# Reading a nanobody interface, mutant by mutant

The target is an anti-sigma factor antagonist from Bacillales.

Target sequence: MFTFNIIRENEDNAVIYFLGDLDIEVTEMMEDEIFPSLQSFKTIDINLSNVPFVDSTGIGLLINLIETLKKDEVVITISDVAPQVKDIFEIIQLPDILGHETFK

Starting nanobody, numbered sequentially like the target: QLQLVESGGGLVQPGGSLRLSCEASGFISDSDLMAWYRQAPGKQRELVAFIFGTYLKIYADSVKGRFTISRDNAKNTVYLQMNSLRPEDTAIYYCAKLQDTGSGPFKLYWGKGTPVTVSS

In silico complex, binder last:
């Protein structure tokens, strides 16, 4: 079961922790809960340390979240990617898609 | 076994246009991640464009505003419309699909490539 936790660092900055597998089952939570909760911040770090698995839908959902927030001028980073997930990101060249500065 | 077959490459003058097609032997759905990569001589393969569903489209900075990725799932086909071509776009262009294994590492399936040469 997937869930998330937002740690507000201050009024403008937050870290969101994703917990569980990032796949098609996250679609409604991403749209209905995660994105609305993140719109008020200026800087967001997405911590993936507790995401052991992603599929193609999960990657698409992640990219869509990040690109949508960037259109609202939010500064987005990704941190603590688990080794197996990092290998997938490298195979698809996700840093080239999202910008290398996105990855901590 | 999935096969991806690219077509539409060729020789074109700078400023010209080409439309690449990638036909899959298997079914393509909106949940499938599809992409175009390219590899110039002596360089590493690089991402050109990425599509998820019909709405999420991402482009490398070097091609933004000039290239458009699209898909037609009814034809199991992905397209790359390339406009305002430059000599630096010269490469072999590969179609790719990210395959979900459900239980193992993801696998990026590659087509055999279609060569594009932009030369005056």
């Amino acid at each position: 079961m997937f869930t998330f936790n937002i740690i507000r660092e201050n009024e403008d900055n937050a870290v969101i922790y994703f917990l569980g597998d990032l796949d098609i089952e996250v679609t409604e939570m991403m749209e209905d809960e995660i994105f609305p909760s993140l719109q008020s911040f200026k800087t967001i770090d997405i911590n993936l340390s507790n995401v052991p698995f992603v599929d193609s839908t999960g990657i698409g959902l992640l990219i869509n979240l990040i690109e949508t927030l960037k259109k609202d001028e939010v500064v987005i980073t990704i941190s603590d990617v688990a080794p197996q997930v990092k290998d997938i990101f490298e195979i698809i060249q996700l840093p080239d898609i999202l910008g290398h500065e996105t990855f901590k | 076994q999935l096969q991806l077959v690219e077509s539409g490459g060729g020789l074109v003058q700078p400023g010209g246009s080409l439309r690449l097609s990638c036909e899959a032997s298997g079914f393509i759905s909106d949940s499938d991640l599809m992409a175009w990569y390219r590899q110039a001589p002596g360089k590493q393969r690089e991402l050109v464009a990425f599509i998820f569903g019909t709405y999420l489209k991402i482009y490398a900075d070097s091609v933004k505003g000039r290239f458009t990725i699209s898909r037609d799932n009814a034809k199991n086909t992905v397209y790359l419309q390339m406009n305002s071509l430059r000599p630096e776009d010269t490469a072999i262009y590969y179609c790719a699909k990210l395959q979900d294994t459900g239980s193992g590492p993801f696998k990026l399936y590659w087509g055999k490539g279609t060569p594009v040469t932009v030369s005056s």

Every structure and binding outcome here is a computed prediction, and none has been measured.

## 1. F52->S

The starting nanobody is our first incumbent, the best design so far. Its F52, in CDR2, rests against target T57 and G60. The F52->S mutant is predicted to lose affinity and is dropped. Its pose is too uncertain to read contacts from. Glycine leaves a shallow spot on the target helix, which a ring probably covers far more fully than serine can.

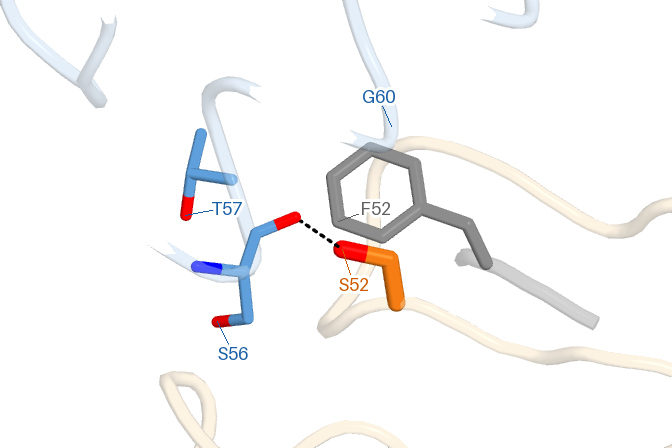
F52->S near target S56, T57 and G60, with the old side chain in gray, the new one in orange and target residues in blue. Only one of the repeated predictions is pictured each time, with dashes for its possible hydrogen bonds; a bond that most other predictions lack is treated as absent in the text.

## 2. L33->T

The binder's L33, in CDR1, touches target S56 and I59. Versus the incumbent, L33->T is predicted to be the weaker binder, so leucine stays. No reliable pose emerges, but threonine's hydroxyl may be a poor neighbor for the greasy target I59.

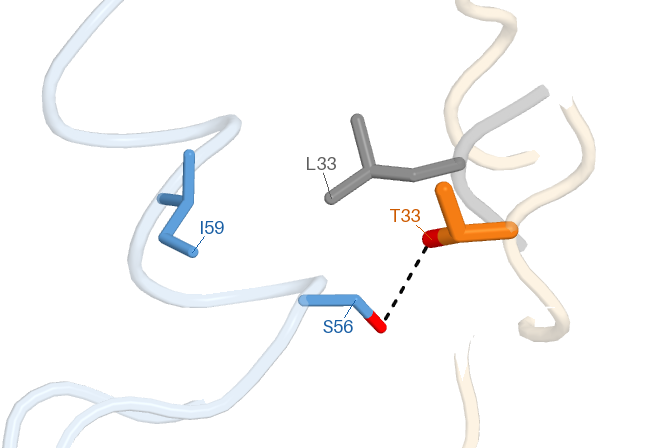
L33->T beside target S56 and I59.

## 3. F52->L

This mutation swaps the ring over target T57 and G60 for a branched hydrocarbon. With F52->L, the nanobody is expected to bind less avidly, and the incumbent stands. The mutant cannot be placed with confidence. Since both serine and leucine fall short, the position seems to need a broad, flat surface as well as hydrophobicity.

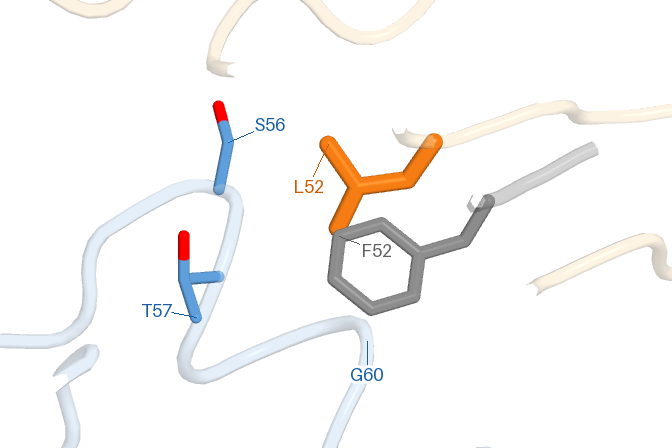
F52->L beside target S56, T57 and G60.

## 4. L56->H and G104->W

In the binder's CDR2, L56 lies against target G60, I63 and N64, while G104 in CDR3 only grazes target F53. The double mutant loses predicted affinity and is set aside. Its contacts are unresolved. Histidine could be too polar for target I63, or tryptophan could crowd the loop, and the two effects cannot be separated.

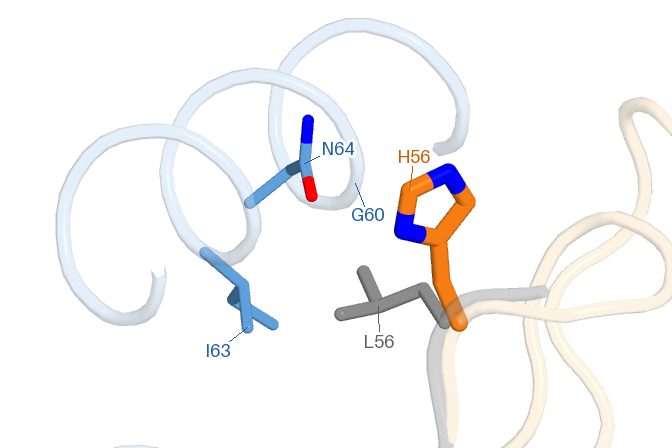
L56->H, overlaid on the incumbent's pose, with target G60, I63 and N64.

## 5. L56->R and I58->F

Here L56 changes along with its CDR2 neighbor I58, which touches target I63, E67 and I97. Versus the incumbent, this mutant is computed to be a far weaker binder, and neither mutation is kept. There is no dependable pose to inspect. A long charged chain and a rigid ring may fit badly where two aliphatic side chains sat, though either could be the main problem.

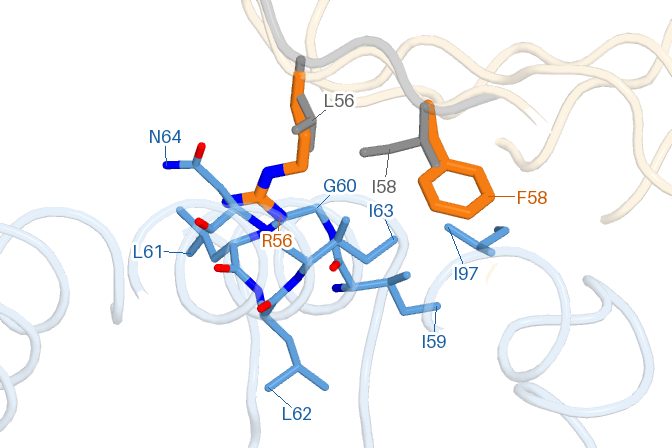
L56->R and I58->F, overlaid on the incumbent's pose, with target I59 through N64 and I97.

## 6. I58->G and F106->W

The binder's I58 gives up its side chain, while F106 in CDR3, nestled against target V54, D55, I59 and I88, gets a larger ring. With both mutations, the nanobody is predicted to bind less avidly, leaving the incumbent in place. The geometry is again uncertain. Lost packing at 58 and crowding at 106 are both plausible causes.

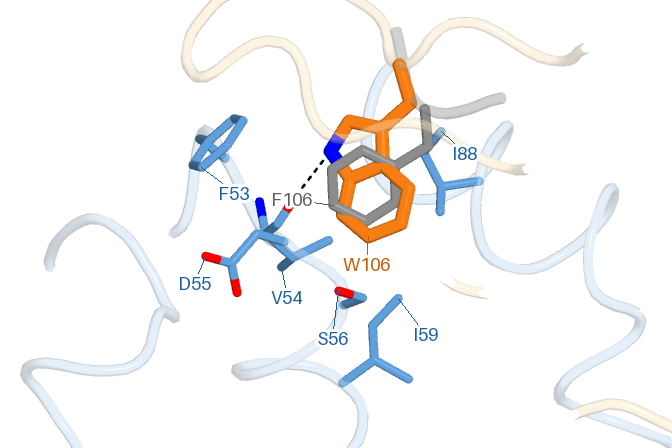
F106->W among target F53 through S56, I59 and I88.

## 7. F106->L

Now F106 changes alone, putting a smaller side chain into the same patch. The F106->L mutant is predicted to gain affinity and becomes the incumbent.

Leucine still touches target V54, D55 and I88 but no longer reaches I59, and binder L56 slips off target G60. Those losses do not explain the gain. Perhaps leucine settles between the target's loop and helix more easily than a rigid ring.

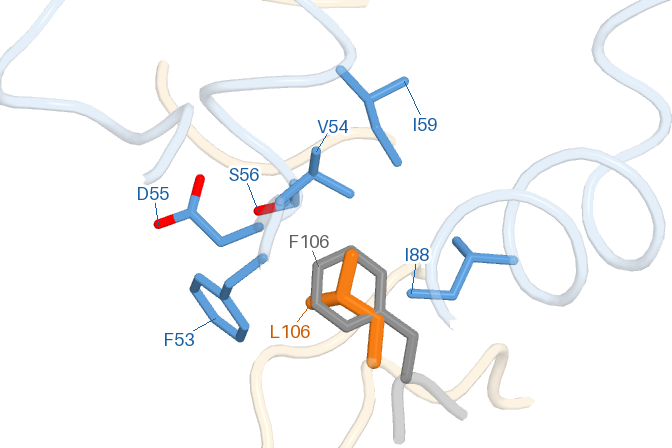
F106->L among target F53 through S56, I59 and I88.

## 8. L56->Q

The binder's L56 now leans on target I63 and N64. Versus the incumbent, L56->Q is modelled as the weaker binder and is discarded. Glutamine keeps target N64 but lets go of I63. Nearby, binder F52 trades target T57 for I63, and binder F50 picks up target I92. The likely cost is replacing a hydrophobic tip with an amide that packs poorly against isoleucine.

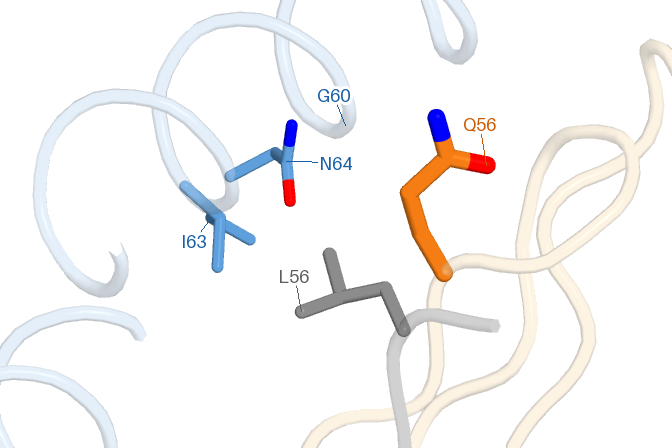
L56->Q beside target G60, I63 and N64.

## 9. I58->L

In the incumbent, I58 touches target E67 and I97. With I58->L, the nanobody is expected to bind more avidly, and the mutation is carried forward. Leucine holds those partners and adds target I63, while framework L47 settles against target Q93. The two isomers differ in where they branch, so shape probably lets leucine bridge the target's isoleucines more snugly.

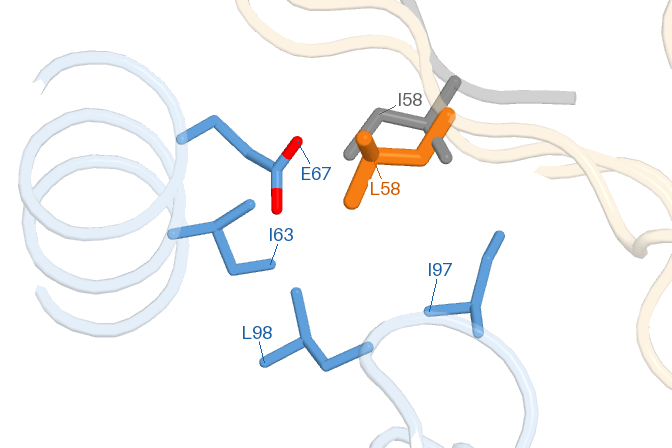
I58->L with target I63, E67, I97 and L98.

## 10. Y59->I

The binder's Y59, in CDR2, only brushes target I97. The Y59->I mutant is predicted to keep roughly the same affinity, so the incumbent stays. Isoleucine makes the same glancing contact, suggesting that this side chain contributes little to the interface.

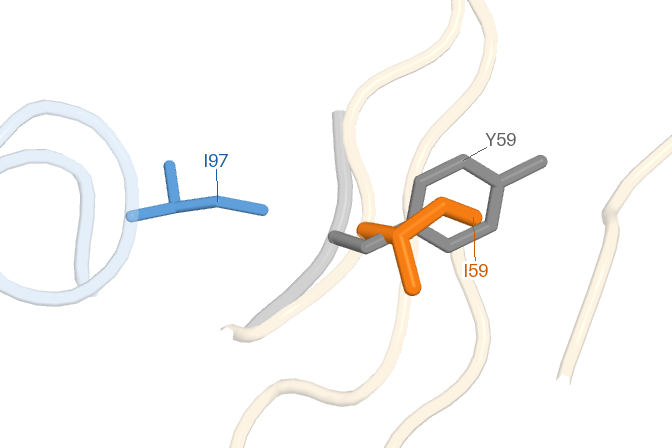
Y59->I near target I97.

## 11. L33->V

At this point binder L33 rests on target I59. Versus the incumbent, L33->V is computed to be about as good a binder, and it is not adopted. Valine merely skims target S56 and G60. Binder L98 gains target I59 and binder L106 gains target S56, while binder F50 loses target I97.

Valine is close to threonine in shape, so the earlier penalty for threonine may reflect polarity more than size, although the background has since changed.

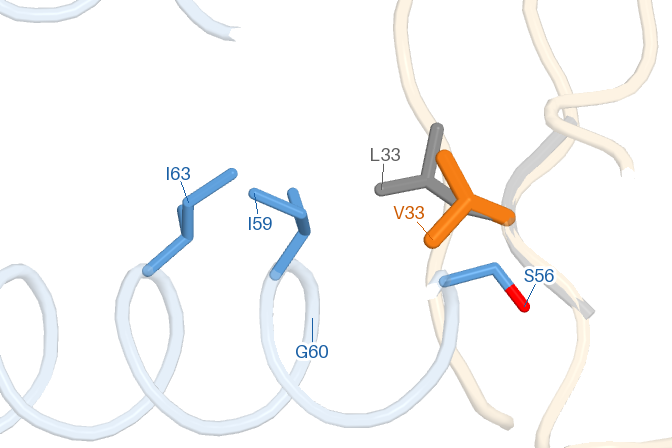
L33->V with target S56, I59, G60 and I63.

## 12. L98->Y

The binder's L98, in CDR3, sits against target S56 and I92. With L98->Y, predicted binding is less avid, and leucine is retained. Tyrosine touches only target I92. Binder D100 and L106 close in on target S56, but L106 loses target V54 and D55, and framework Y37 stops packing against target I92. The bulky ring appears to disturb its neighbors' fit.

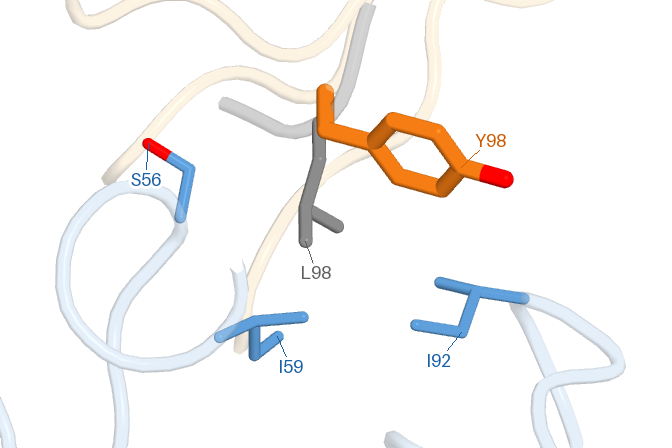
L98->Y with target S56, I59 and I92.

## 13. F52->W

The binder's F52 still covers target T57 and G60. The F52->W mutant gains predicted affinity and takes over as incumbent.

Tryptophan keeps target G60 and exchanges T57 for L61 and N64. Binder L98 picks up target I59 and binder L106 picks up target S56, while binder L33 and L58 lose target I59 and I63, respectively. The wider ring probably lies across the opening left by glycine and reaches the next helical turn, consistent with the poorer showing of serine and leucine.

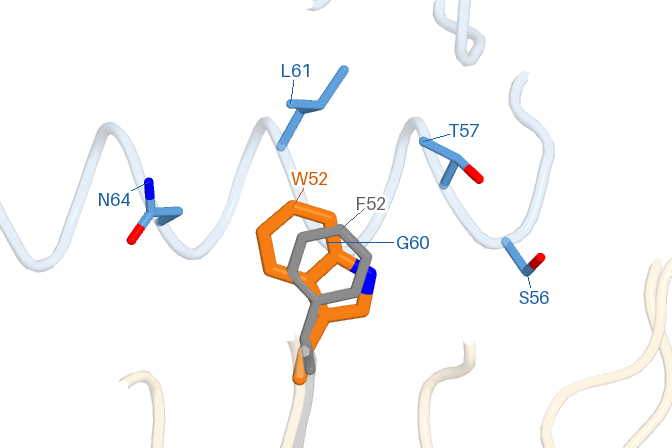
F52->W along target S56, T57, G60, L61 and N64.

## 14. L33->P and G53->K

The binder's L33 now only grazes target I59 and I63, and G53 in CDR2 has no lasting contact with the target. Versus the incumbent, the double mutant is predicted to be a far stronger binder, and both mutations are kept.

Proline tucks against target S56, while lysine finds no consistent partner. Binder L58 regains target I63, and D100 replaces binder L98 in packing against target S56. Binder F50 loses target L94. These modest shifts hardly explain so large a gain. Adding proline and removing glycine could each stiffen a loop in a useful shape, but neither is tested alone.

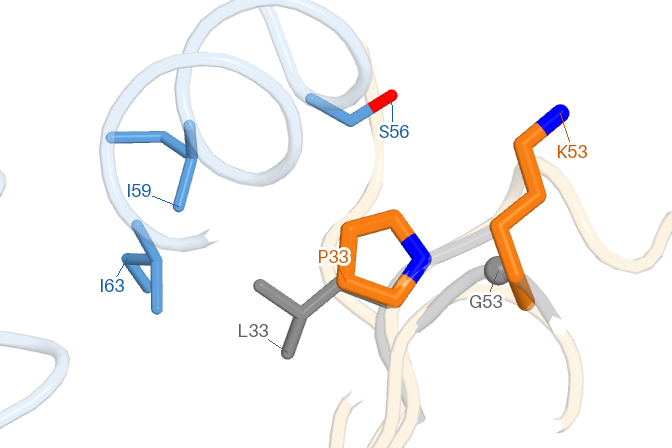
L33->P and G53->K with target S56, I59 and I63.

## 15. S31->I and P33->I

Both mutations fall in CDR1, where S31 lightly touches target T57 and P33 sits on target S56. With this pair, the nanobody is expected to bind less avidly, so the incumbent holds.

The new I31 skims target I24, S56 and T57. I33 packs against target S56 and I59, and its backbone hydrogen-bonds to S56. However, binder D100 loses a hydrogen bond to that serine, and binder L98 loses target I59. The new CDR1 contacts may come at CDR3's expense, with either mutation responsible.

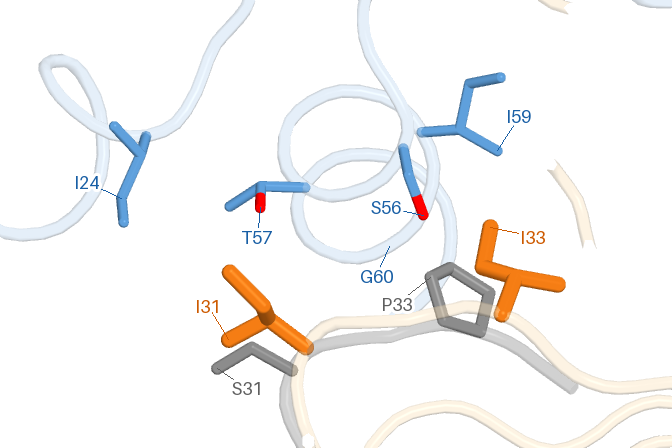
S31->I and P33->I with target I24, S56, T57, I59 and G60.

## 16. Y59->I

This mutation returns in a new background, with binder Y59 still at the fringe of target I97. The mutant's predicted affinity is about unchanged, and tyrosine stays. Isoleucine again hardly engages the target, which supports reading this position as peripheral.

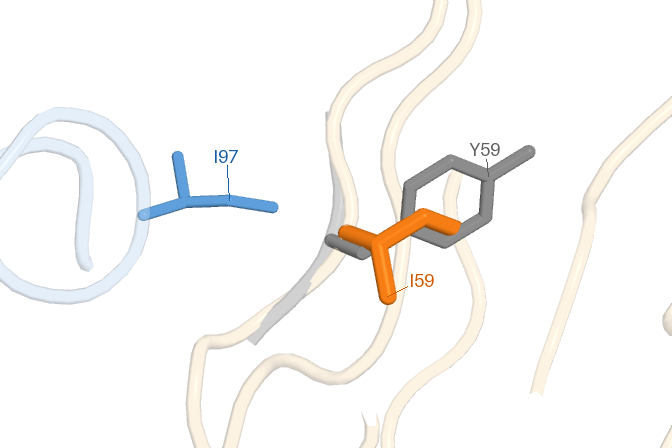
Y59->I beside target I97.

## 17. W52->H

The binder's W52 spans target G60, L61 and N64. Versus the incumbent, W52->H is modelled as a far weaker binder and is rejected. Histidine reaches only target G60. Being aromatic is apparently not enough, as this smaller, more polar ring leaves much of the helical patch uncovered.

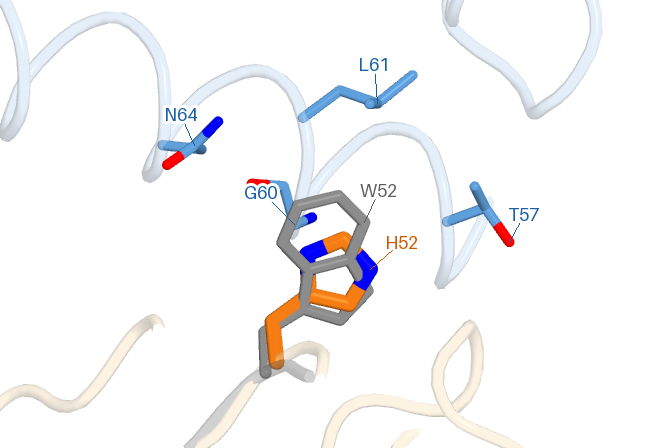
W52->H along target T57, G60, L61 and N64.

## 18. L58->R

The binder's L58 lies among target I63, E67, I97 and L98. With L58->R, the nanobody is predicted to bind far less avidly, and leucine remains.

Arginine still packs against target E67 and I97, adding a salt bridge to the former and a hydrogen bond to the latter's backbone. Binder L47 and L98 also gain target D96 and S56, respectively. Yet position 58 loses target I63 and L98. The polar bonds probably cannot repay the lost hydrophobic packing and the cost of stripping water from a charge.

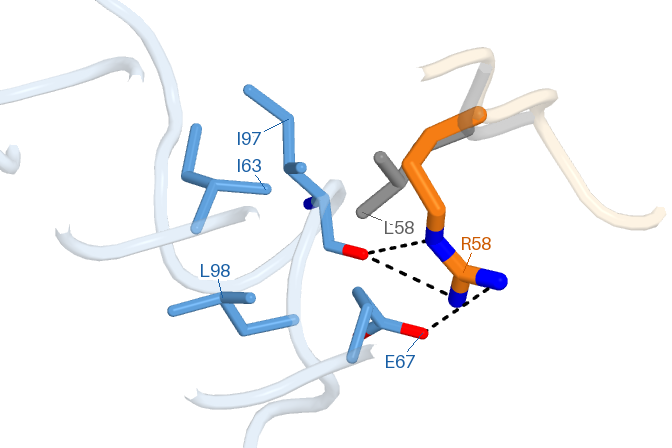
L58->R with target I63, E67, I97 and L98.

## 19. W52->H and Y59->W

This mutant replaces W52, which covers target G60, L61 and N64, and enlarges Y59 at the edge of target I97. It suffers a large loss of predicted affinity and is dropped. Histidine again touches only target G60, W59 scarcely meets target I97, and binder D100 gains contact with target D55. Since W52->H alone fares similarly, it is the likely cause, with no evident rescue from position 59.

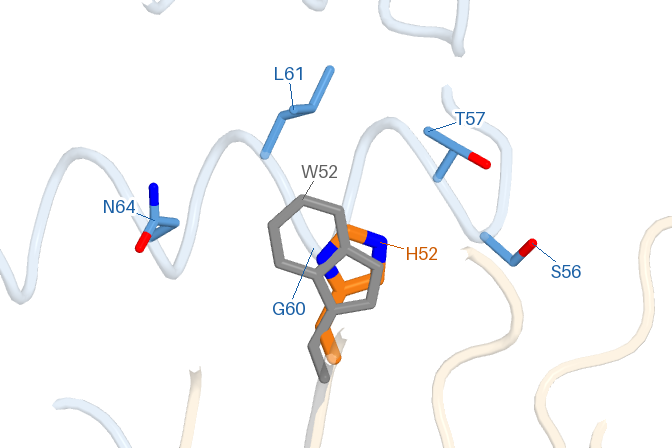
W52->H with target S56, T57, G60, L61 and N64.

## What this target wants

The best design is mutant 14, which carries L33->P, F52->W, G53->K, I58->L and F106->L. It is predicted to bind far better than the start, and its interface is modelled with confidence.

Final sequence: QLQLVESGGGLVQPGGSLRLSCEASGFISDSDPMAWYRQAPGKQRELVAFIWKTYLKLYADSVKGRFTISRDNAKNTVYLQMNSLRPEDTAIYYCAKLQDTGSGPLKLYWGKGTPVTVSS

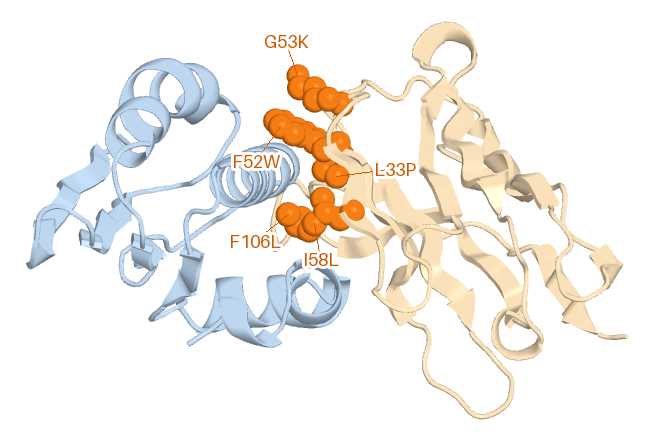
The whole final complex, with the target in pale blue, the binder in pale orange and side chains that differ from the start as orange spheres.

The predictions favor well-fitted hydrophobic cover for the target's helices. In CDR2, that means a broad ring at 52, with tryptophan the best tried, over target G60, L61 and N64. Beside it, they favor leucine at 56 against target I63, and leucine at 58 bridging target I63, I97 and L98.

In CDR3, leucine is preferred to the aromatics tried, both at 98, facing target I59 and I92, and at 106, facing target D55, S56 and I88. Binder P33 and K53 are favored as a pair, while position 59 accepts tyrosine or isoleucine.

The final model also has hydrogen bonds from binder D100 to target S56, from Y37 to the backbone of target I92, and from the R45 and L47 backbones to target Q93. Binder F50 packs against target I63, and L108 against target I91 and I92. No mutant tests these binder positions, so their importance is uncertain.

The predictions argue against small or polar side chains at 52, polar replacements at 33 and 56, extra bulk at binder 98, and arginine at 58, even when it offers a salt bridge.